The target was the polymerase beta nucleotidyltransferase domain-containing protein from Gammaproteobacteria.

Target sequence: MISVYGYGSYFKGSSQYKDIDILITHISTDYNSCLEVIALKKSIVNEIEGADVTILSCVAESEFNFIQQSRAILLSEFLQNTNNRILTELFDKVRGYKNITRHLNGTKTVG

Starting nanobody, numbered sequentially like the target: DVQLQASGGGSVQAGGSLRLSCVASQNIRSFEAMGWYRQVPGSQRERVALIADRLIHYAGSVEGRFTISRDNAKNSIYLQMNNLKPEDSAVYYCRAFLGRSYWGQGTQVTVSS

Predicted starting complex, target first:
Amino acid sequence: MISVYGYGSYFKGSSQYKDIDILITHISTDYNSCLEVIALKKSIVNEIEGADVTILSCVAESEFNFIQQSRAILLSEFLQNTNNRILTELFDKVRGYKNITRHLNGTKTVG
Amino acid sequence: DVQLQASGGGSVQAGGSLRLSCVASQNIRSFEAMGWYRQVPGSQRERVALIADRLIHYAGSVEGRFTISRDNAKNSIYLQMNNLKPEDSAVYYCRAFLGRSYWGQGTQVTVSS
Repeated sequence: MISVYGYGSYFKGSSQYKDIDILITHISTDYNSCLEVIALKKSIVNEIEGADVTILSCVAESEFNFIQQSRAILLSEFLQNTNNRILTELFDKVRGYKNITRHLNGTKTVG
Repeated sequence: DVQLQASGGGSVQAGGSLRLSCVASQNIRSFEAMGWYRQVPGSQRERVALIADRLIHYAGSVEGRFTISRDNAKNSIYLQMNNLKPEDSAVYYCRAFLGRSYWGQGTQVTVSS
């Protein structure tokens, strides 16, 4: 399983952000899984201007507990089957934070 | 075998600054993450700062006052500690993670009123 999280000021609705901070976590560390995670990182960097993407294994995350400490929000999950629909939904969700002028308390779907 | 050597501790008055250093025995690019922790006697070791690739995060109690940084050429991470308070007094440890955690020897920081 691969999970994608947003953290930092962009996902908290700040208009004064430098980067769009993204964390990818993955359970499997085998060679093919690592290649999939790297390909996902490249896709995000290519599609999202200003994306700053970090990859952590779930084992490393469990040692550092970054997700809880940063109050990172879950953006997407991939169960071995990366789907173009899920990728498109991820990109749309990330881009939607740029257009929201209100606090992040519920209205992510406009129009 | 990974060895981490922390240094730079000392005594300082409140409002002062200290810079801690941690030198690794191997290329720090190989670690998934590194960080600084501190411990006051009788308490659990607490996370102060974390660095992993481009990810940097601080404990709320030190945010805005402490800065973690990395110098790959020197196989080192640093903790710049500004506007120090008595509550920052502790033994500071560096940590590195690659499959398991490696810990440095502690360096004492003492902040007097």

All structures and binding effects described here were computational predictions, and none was measured.

## Design 1: A52Q+H57N

The A52Q+H57N variant was predicted to engage the target far less strongly than the running best, then the starting nanobody. In CDR2, A52 had grazed target T54 and L56, while H57 had rested against target F66, Q69 and S70. The variant yielded no reliable pose, and the two substitutions could not be judged separately.

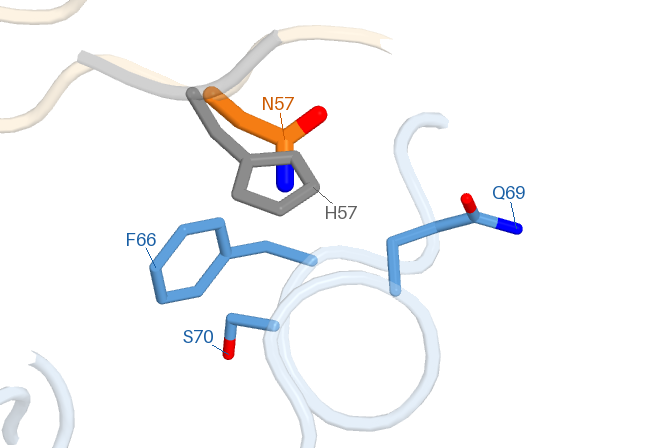
H57N laid onto the earlier pose near target F66, Q69 and S70, with the old side chain gray, the new one orange and target residues blue. Here and below, any dashes link polar atoms that lie close in one sampled model; a bond that most other predictions lack is treated as absent in the text.

## Design 2: L55I+H57R

After L55I+H57R, the binder showed a predicted gain in affinity, and both substitutions were carried forward. Residue 55 kept target T54 and F66 but traded Y7 for F64, and residue 57 moved from target F66, Q69 and S70 to F64. As the pose shifted, the binder's framework residue Y37 gained a hydrogen bond to target E63, while its D53 lost a salt bridge to target K41. The gain may have reflected a better fit around F64 and E63.

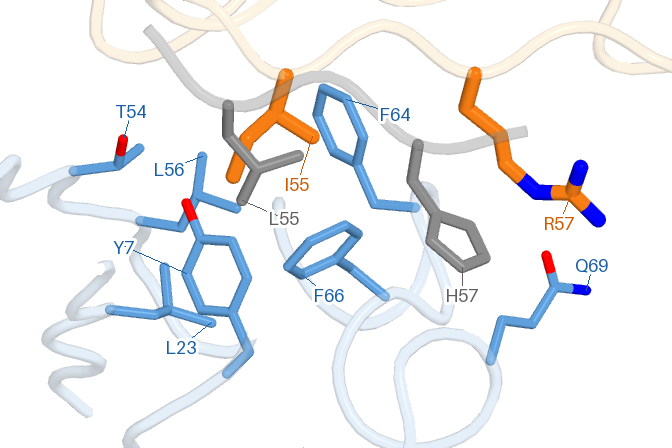
L55I+H57R near target Y7, T54, F64, F66 and Q69.

## Design 3: R57N

With R57N, predicted binding stayed about the same, and the running best was retained. Asparagine still lay against target F64 and added hydrogen bonds to its backbone and to target Q69. These may have been offset by the loss of the salt bridge between binder R47 and target E63.

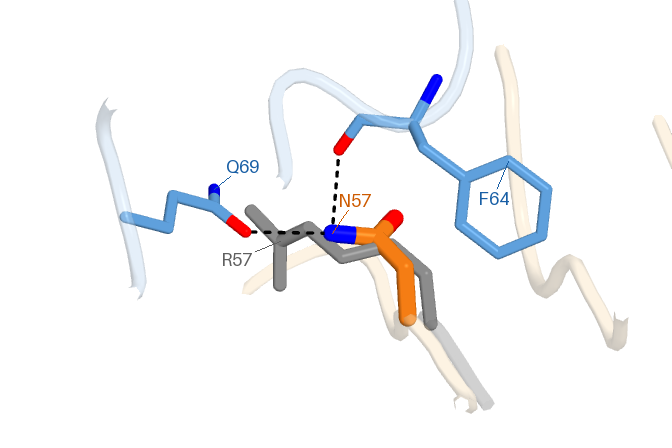
R57N near target F64 and Q69.

## Design 4: I55M

Here I55M lowered predicted binding. Methionine touched target T54, F64 and F66 just as isoleucine had, but a hydrogen bond from the binder's G99 backbone to target T29 disappeared. The more flexible side chain may have fitted less snugly, although the local contacts did not explain the decline.

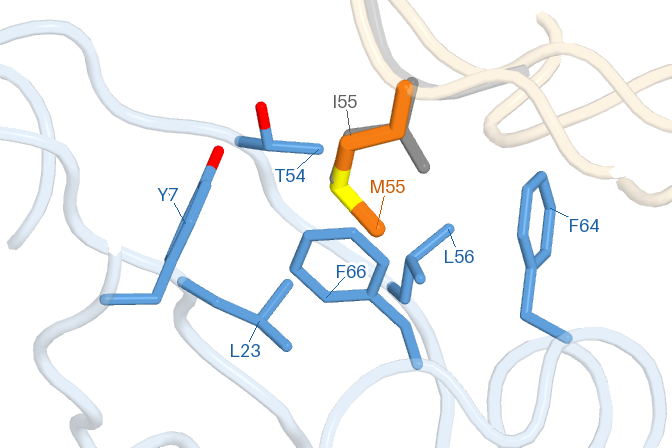
I55M near target T54, F64 and F66.

## Design 5: R54N+R57G+R95Y

R54N+R57G+R95Y gave a far worse predicted binder, with no dependable pose. Binder R54 had formed salt bridges with target D19 and D52, R57 had lain against target F64, and R95 in CDR3 had paired with target E63. Removing so much positive charge opposite an acidic surface was a plausible cause.

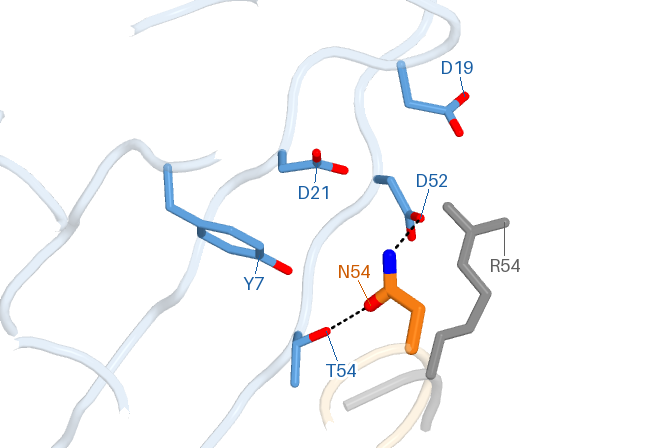
R54N near target D19, D21 and D52.

## Design 6: R95H

In the model, R95H appeared to compromise binding severely, and no pose was well defined. Histidine, shorter than arginine and mostly uncharged at neutral pH, probably could not maintain the salt bridge to target E63.

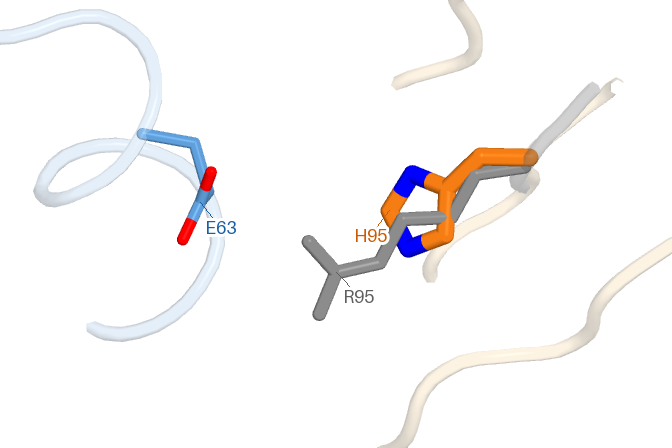
R95H laid onto the earlier pose beside target E63.

## Design 7: E32F

The E32F variant was predicted to engage the target about as strongly as the running best, and was not kept. In CDR1, E32 had hydrogen-bonded to the side chain and backbone of target S57 and touched A60. Phenylalanine made no lasting contact, which suggested that these interactions were dispensable.

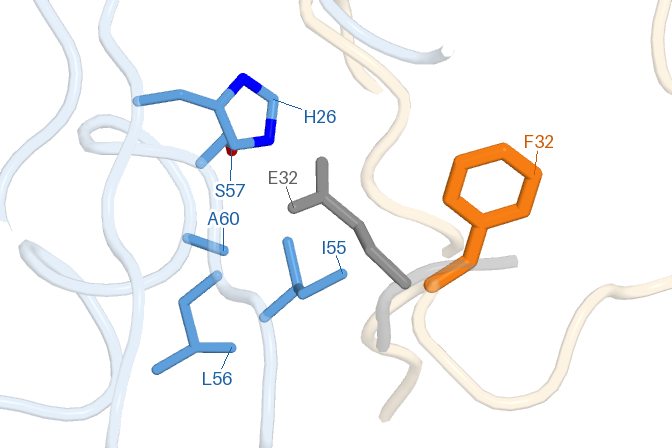
E32F near target S57 and A60.

## Design 8: I55V

After I55V, the binder showed a predicted loss in affinity. The smaller valine kept target F64 and F66 but no longer reached T54, and the bond from binder G99 to target T29 was lost. Binder E32 gained contacts with target H26 and I55, which apparently did not compensate.

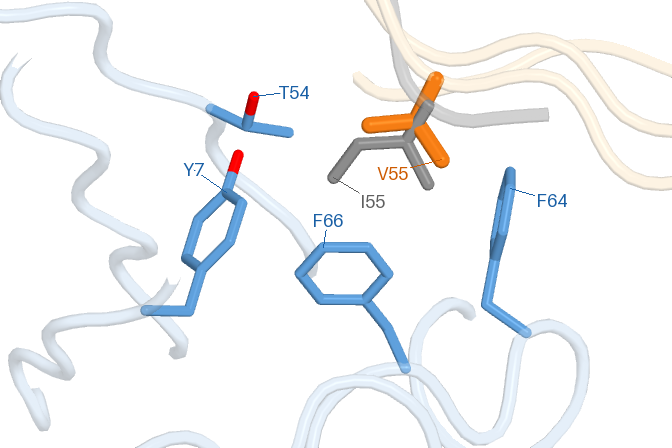
I55V near target T54, F64 and F66.

## Design 9: I51G+A52I

With I51G+A52I, predicted binding went down sharply, leaving no reliable pose. Binder I51 had only brushed target F64, whereas A52 had sat against it. Glycine may have loosened the base of CDR2, or isoleucine may have crowded the target's ring.

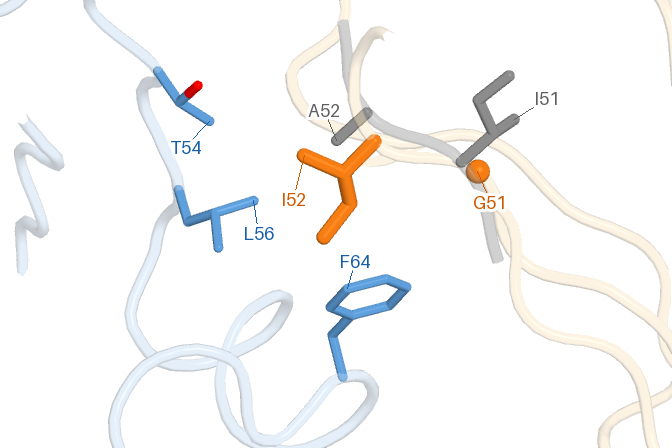
I51G+A52I near target T54, L56 and F64.

## Design 10: R54G

Here R54G greatly lowered predicted binding, and the binder could not be placed with confidence. Glycine removed the side chain that had paired with target D19 and D52, but it also allowed more backbone freedom, which may have unsettled CDR2.

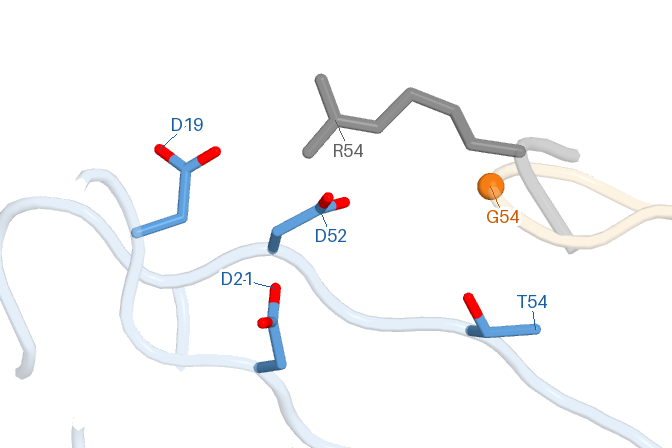
R54G near target D19, D21 and D52.

## Design 11: E32Y+R54A

E32Y+R54A produced a much worse predicted binder that lacked a credible pose. It replaced both the glutamate bonded to target S57 and the arginine paired with target D19 and D52. Phenylalanine had been tolerated at binder position 32, which hinted at R54A, but neither substitution was tested alone.

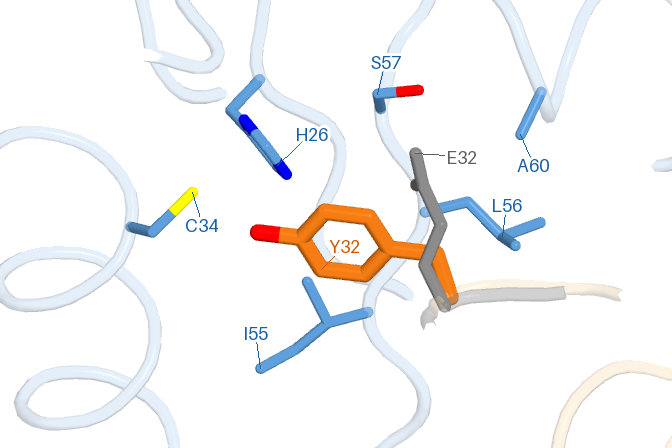
E32Y laid onto the earlier pose near target H26, S57 and A60.

## Design 12: R54S

In the model, R54S appeared to be roughly neutral, and it was not adopted. Serine only skimmed target Y7 and D52, and the arginine's salt bridges were gone. Those bridges were therefore probably not essential, and the result with glycine more likely reflected its effect on the loop.

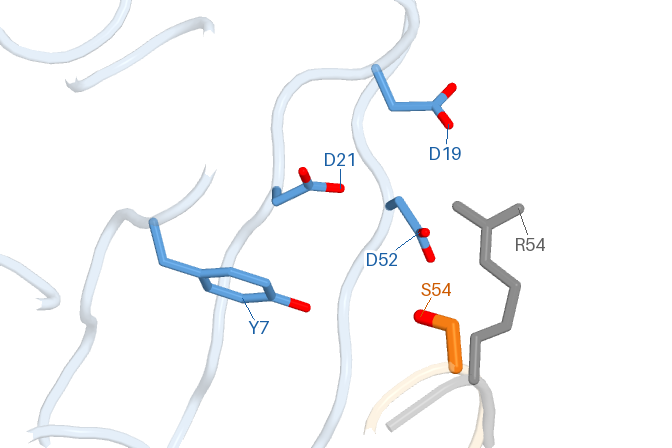
R54S near target Y7, D19 and D52.

## Design 13: E32W+L50V+I55W

The E32W+L50V+I55W variant was predicted to engage the target far less strongly than the running best, with no settled pose. Binder E32 had contacted target S57, L50 had lain against target E63 and F64, and I55 against target T54, F64 and F66. Tryptophan may have been too bulky at 32 or 55, or valine too short at 50.

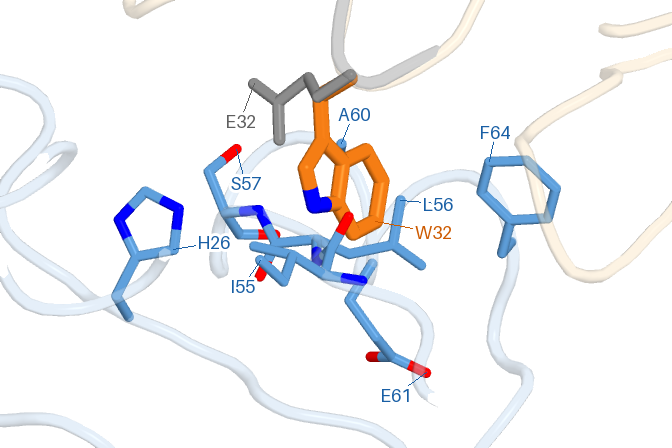
E32W laid onto the earlier pose near target H26, S57 and A60.

## Design 14: R29L+R54K+L98A

After R29L+R54K+L98A, the binder showed a predicted gain in affinity and became the running best. Lysine kept the salt bridge to target D52, exchanged D19 for D21 and settled against Y7. Binder positions 29 in CDR1 and 98 in CDR3 had no steady contact before or after. Lysine thus offered the most direct explanation, although the other substitutions could have acted through loop shape.

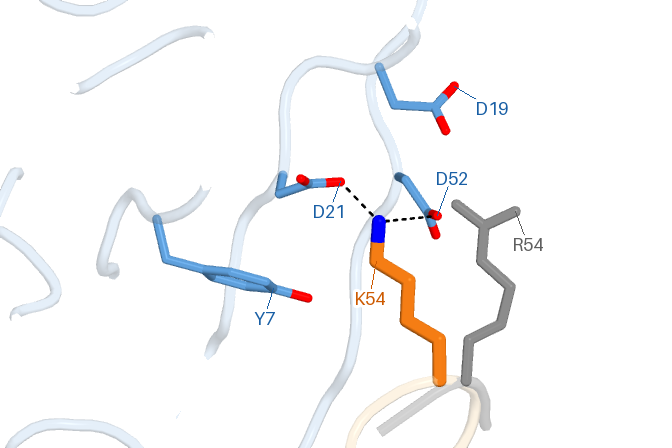
R54K near target Y7, D19, D21 and D52.

## Design 15: I51V+R95S

With I51V+R95S, predicted binding fell steeply, and no trustworthy pose remained. I51V was a conservative change to a residue that had scarcely touched target F64. Loss of the salt bridge from binder R95 to target E63 was the likelier cause, in keeping with R95H.

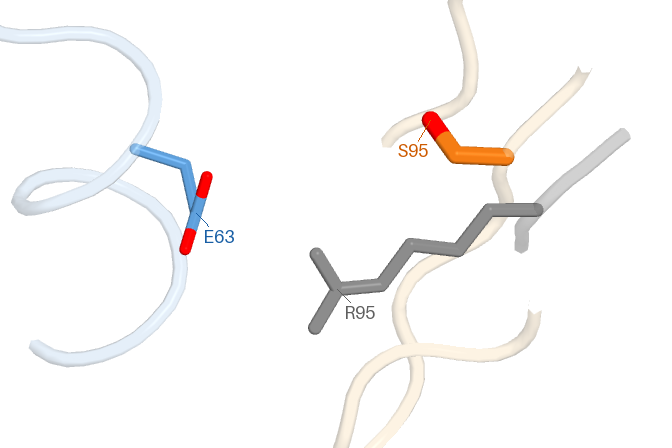
R95S beside target E63.

## Design 16: I55L+R57H

Here I55L+R57H lowered predicted binding by a wide margin. These starting residues resumed their earlier contacts, leucine with target Y7, T54 and F66 and histidine with target F66, Q69 and S70. Both left target F64, and binder Y37, R47, L50 and residue 57 all lost interactions with target E63. This supported the inference that the isoleucine and arginine pair positioned the binder to engage E63 and F64.

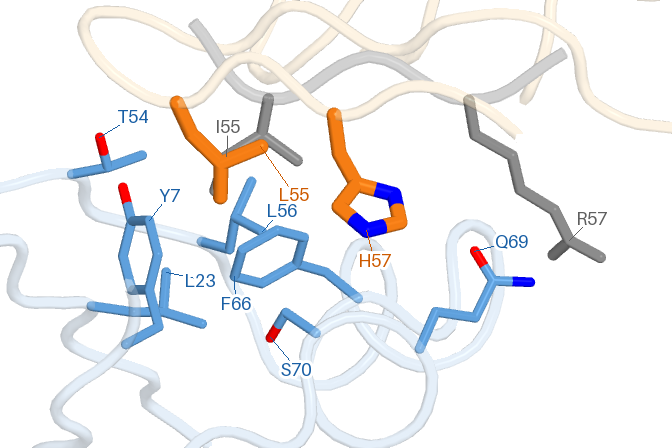
I55L+R57H near target Y7, T54, F66, Q69 and S70.

## Design 17: L50W

L50W gave a better predicted binder and was carried forward. Leucine had touched target E63 and F64, whereas tryptophan spanned target L56, F64 and F66, a nonpolar patch suited to a broad aromatic ring. Binder R47 and R57 also gained contact with target F64 and F66, respectively. The added packing apparently outweighed the losses, which included the salt bridge from binder K54 to target D21.

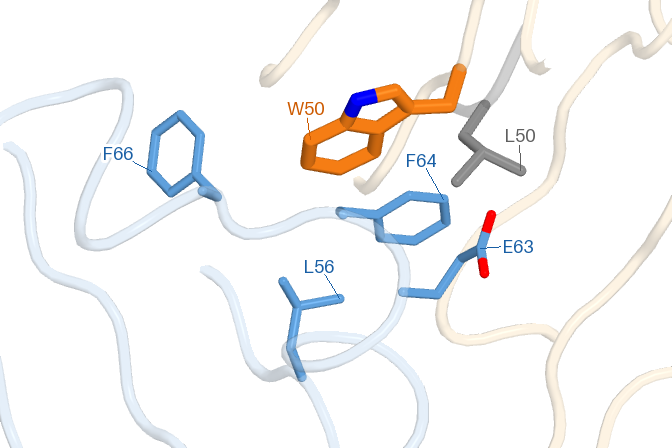
L50W near target L56, E63, F64 and F66.

## Design 18: F97Y

In the model, F97Y appeared to compromise binding heavily, leaving no convincing pose. In CDR3, F97 had nestled against target A60, E63 and F64. Tyrosine added only a hydroxyl, which may have lacked room or a hydrogen-bonding partner there.

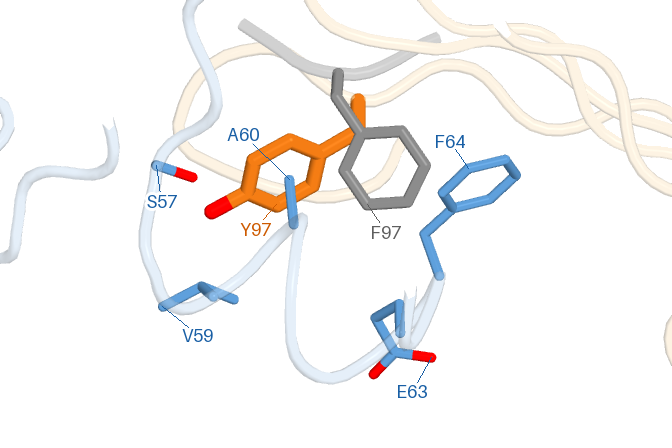
F97Y near target A60, E63 and F64.

## The final design and the target's preferences

The best design overall was design 17, which carried R29L+L50W+R54K+L55I+H57R+L98A. It was predicted to bind far better than the starting nanobody, although confidence in its modelled interface was only moderate.

Final sequence: DVQLQASGGGSVQAGGSLRLSCVASQNILSFEAMGWYRQVPGSQRERVAWIADKIIRYAGSVEGRFTISRDNAKNSIYLQMNNLKPEDSAVYYCRAFAGRSYWGQGTQVTVSS

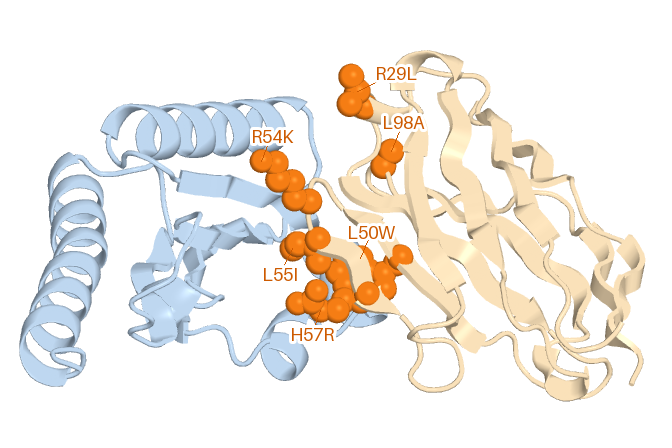
The final complex, with the target pale blue, the binder pale orange and side chains that differ from the start as orange spheres.

The predictions favored a binder that covered the target's nonpolar L56, F64 and F66 while supplying polar partners for E63. On the binder, this meant a large aromatic side chain, tryptophan, at 50, isoleucine at 55 and phenylalanine at 97. Arginine at 95 paired with target E63, supported by framework Y37 and R47. Position 57 accepted arginine or asparagine, and position 54, facing target D52, accepted arginine, lysine or serine. Binder E32's hydrogen bonds seemed optional.

The predictions argued against replacing R95, adding a hydroxyl at 97, placing glycine at 54, using methionine or valine at 55, or restoring leucine and histidine together at 55 and 57. Substitutions at binder positions 51 and 52 also warranted caution, although they were tested only in combinations.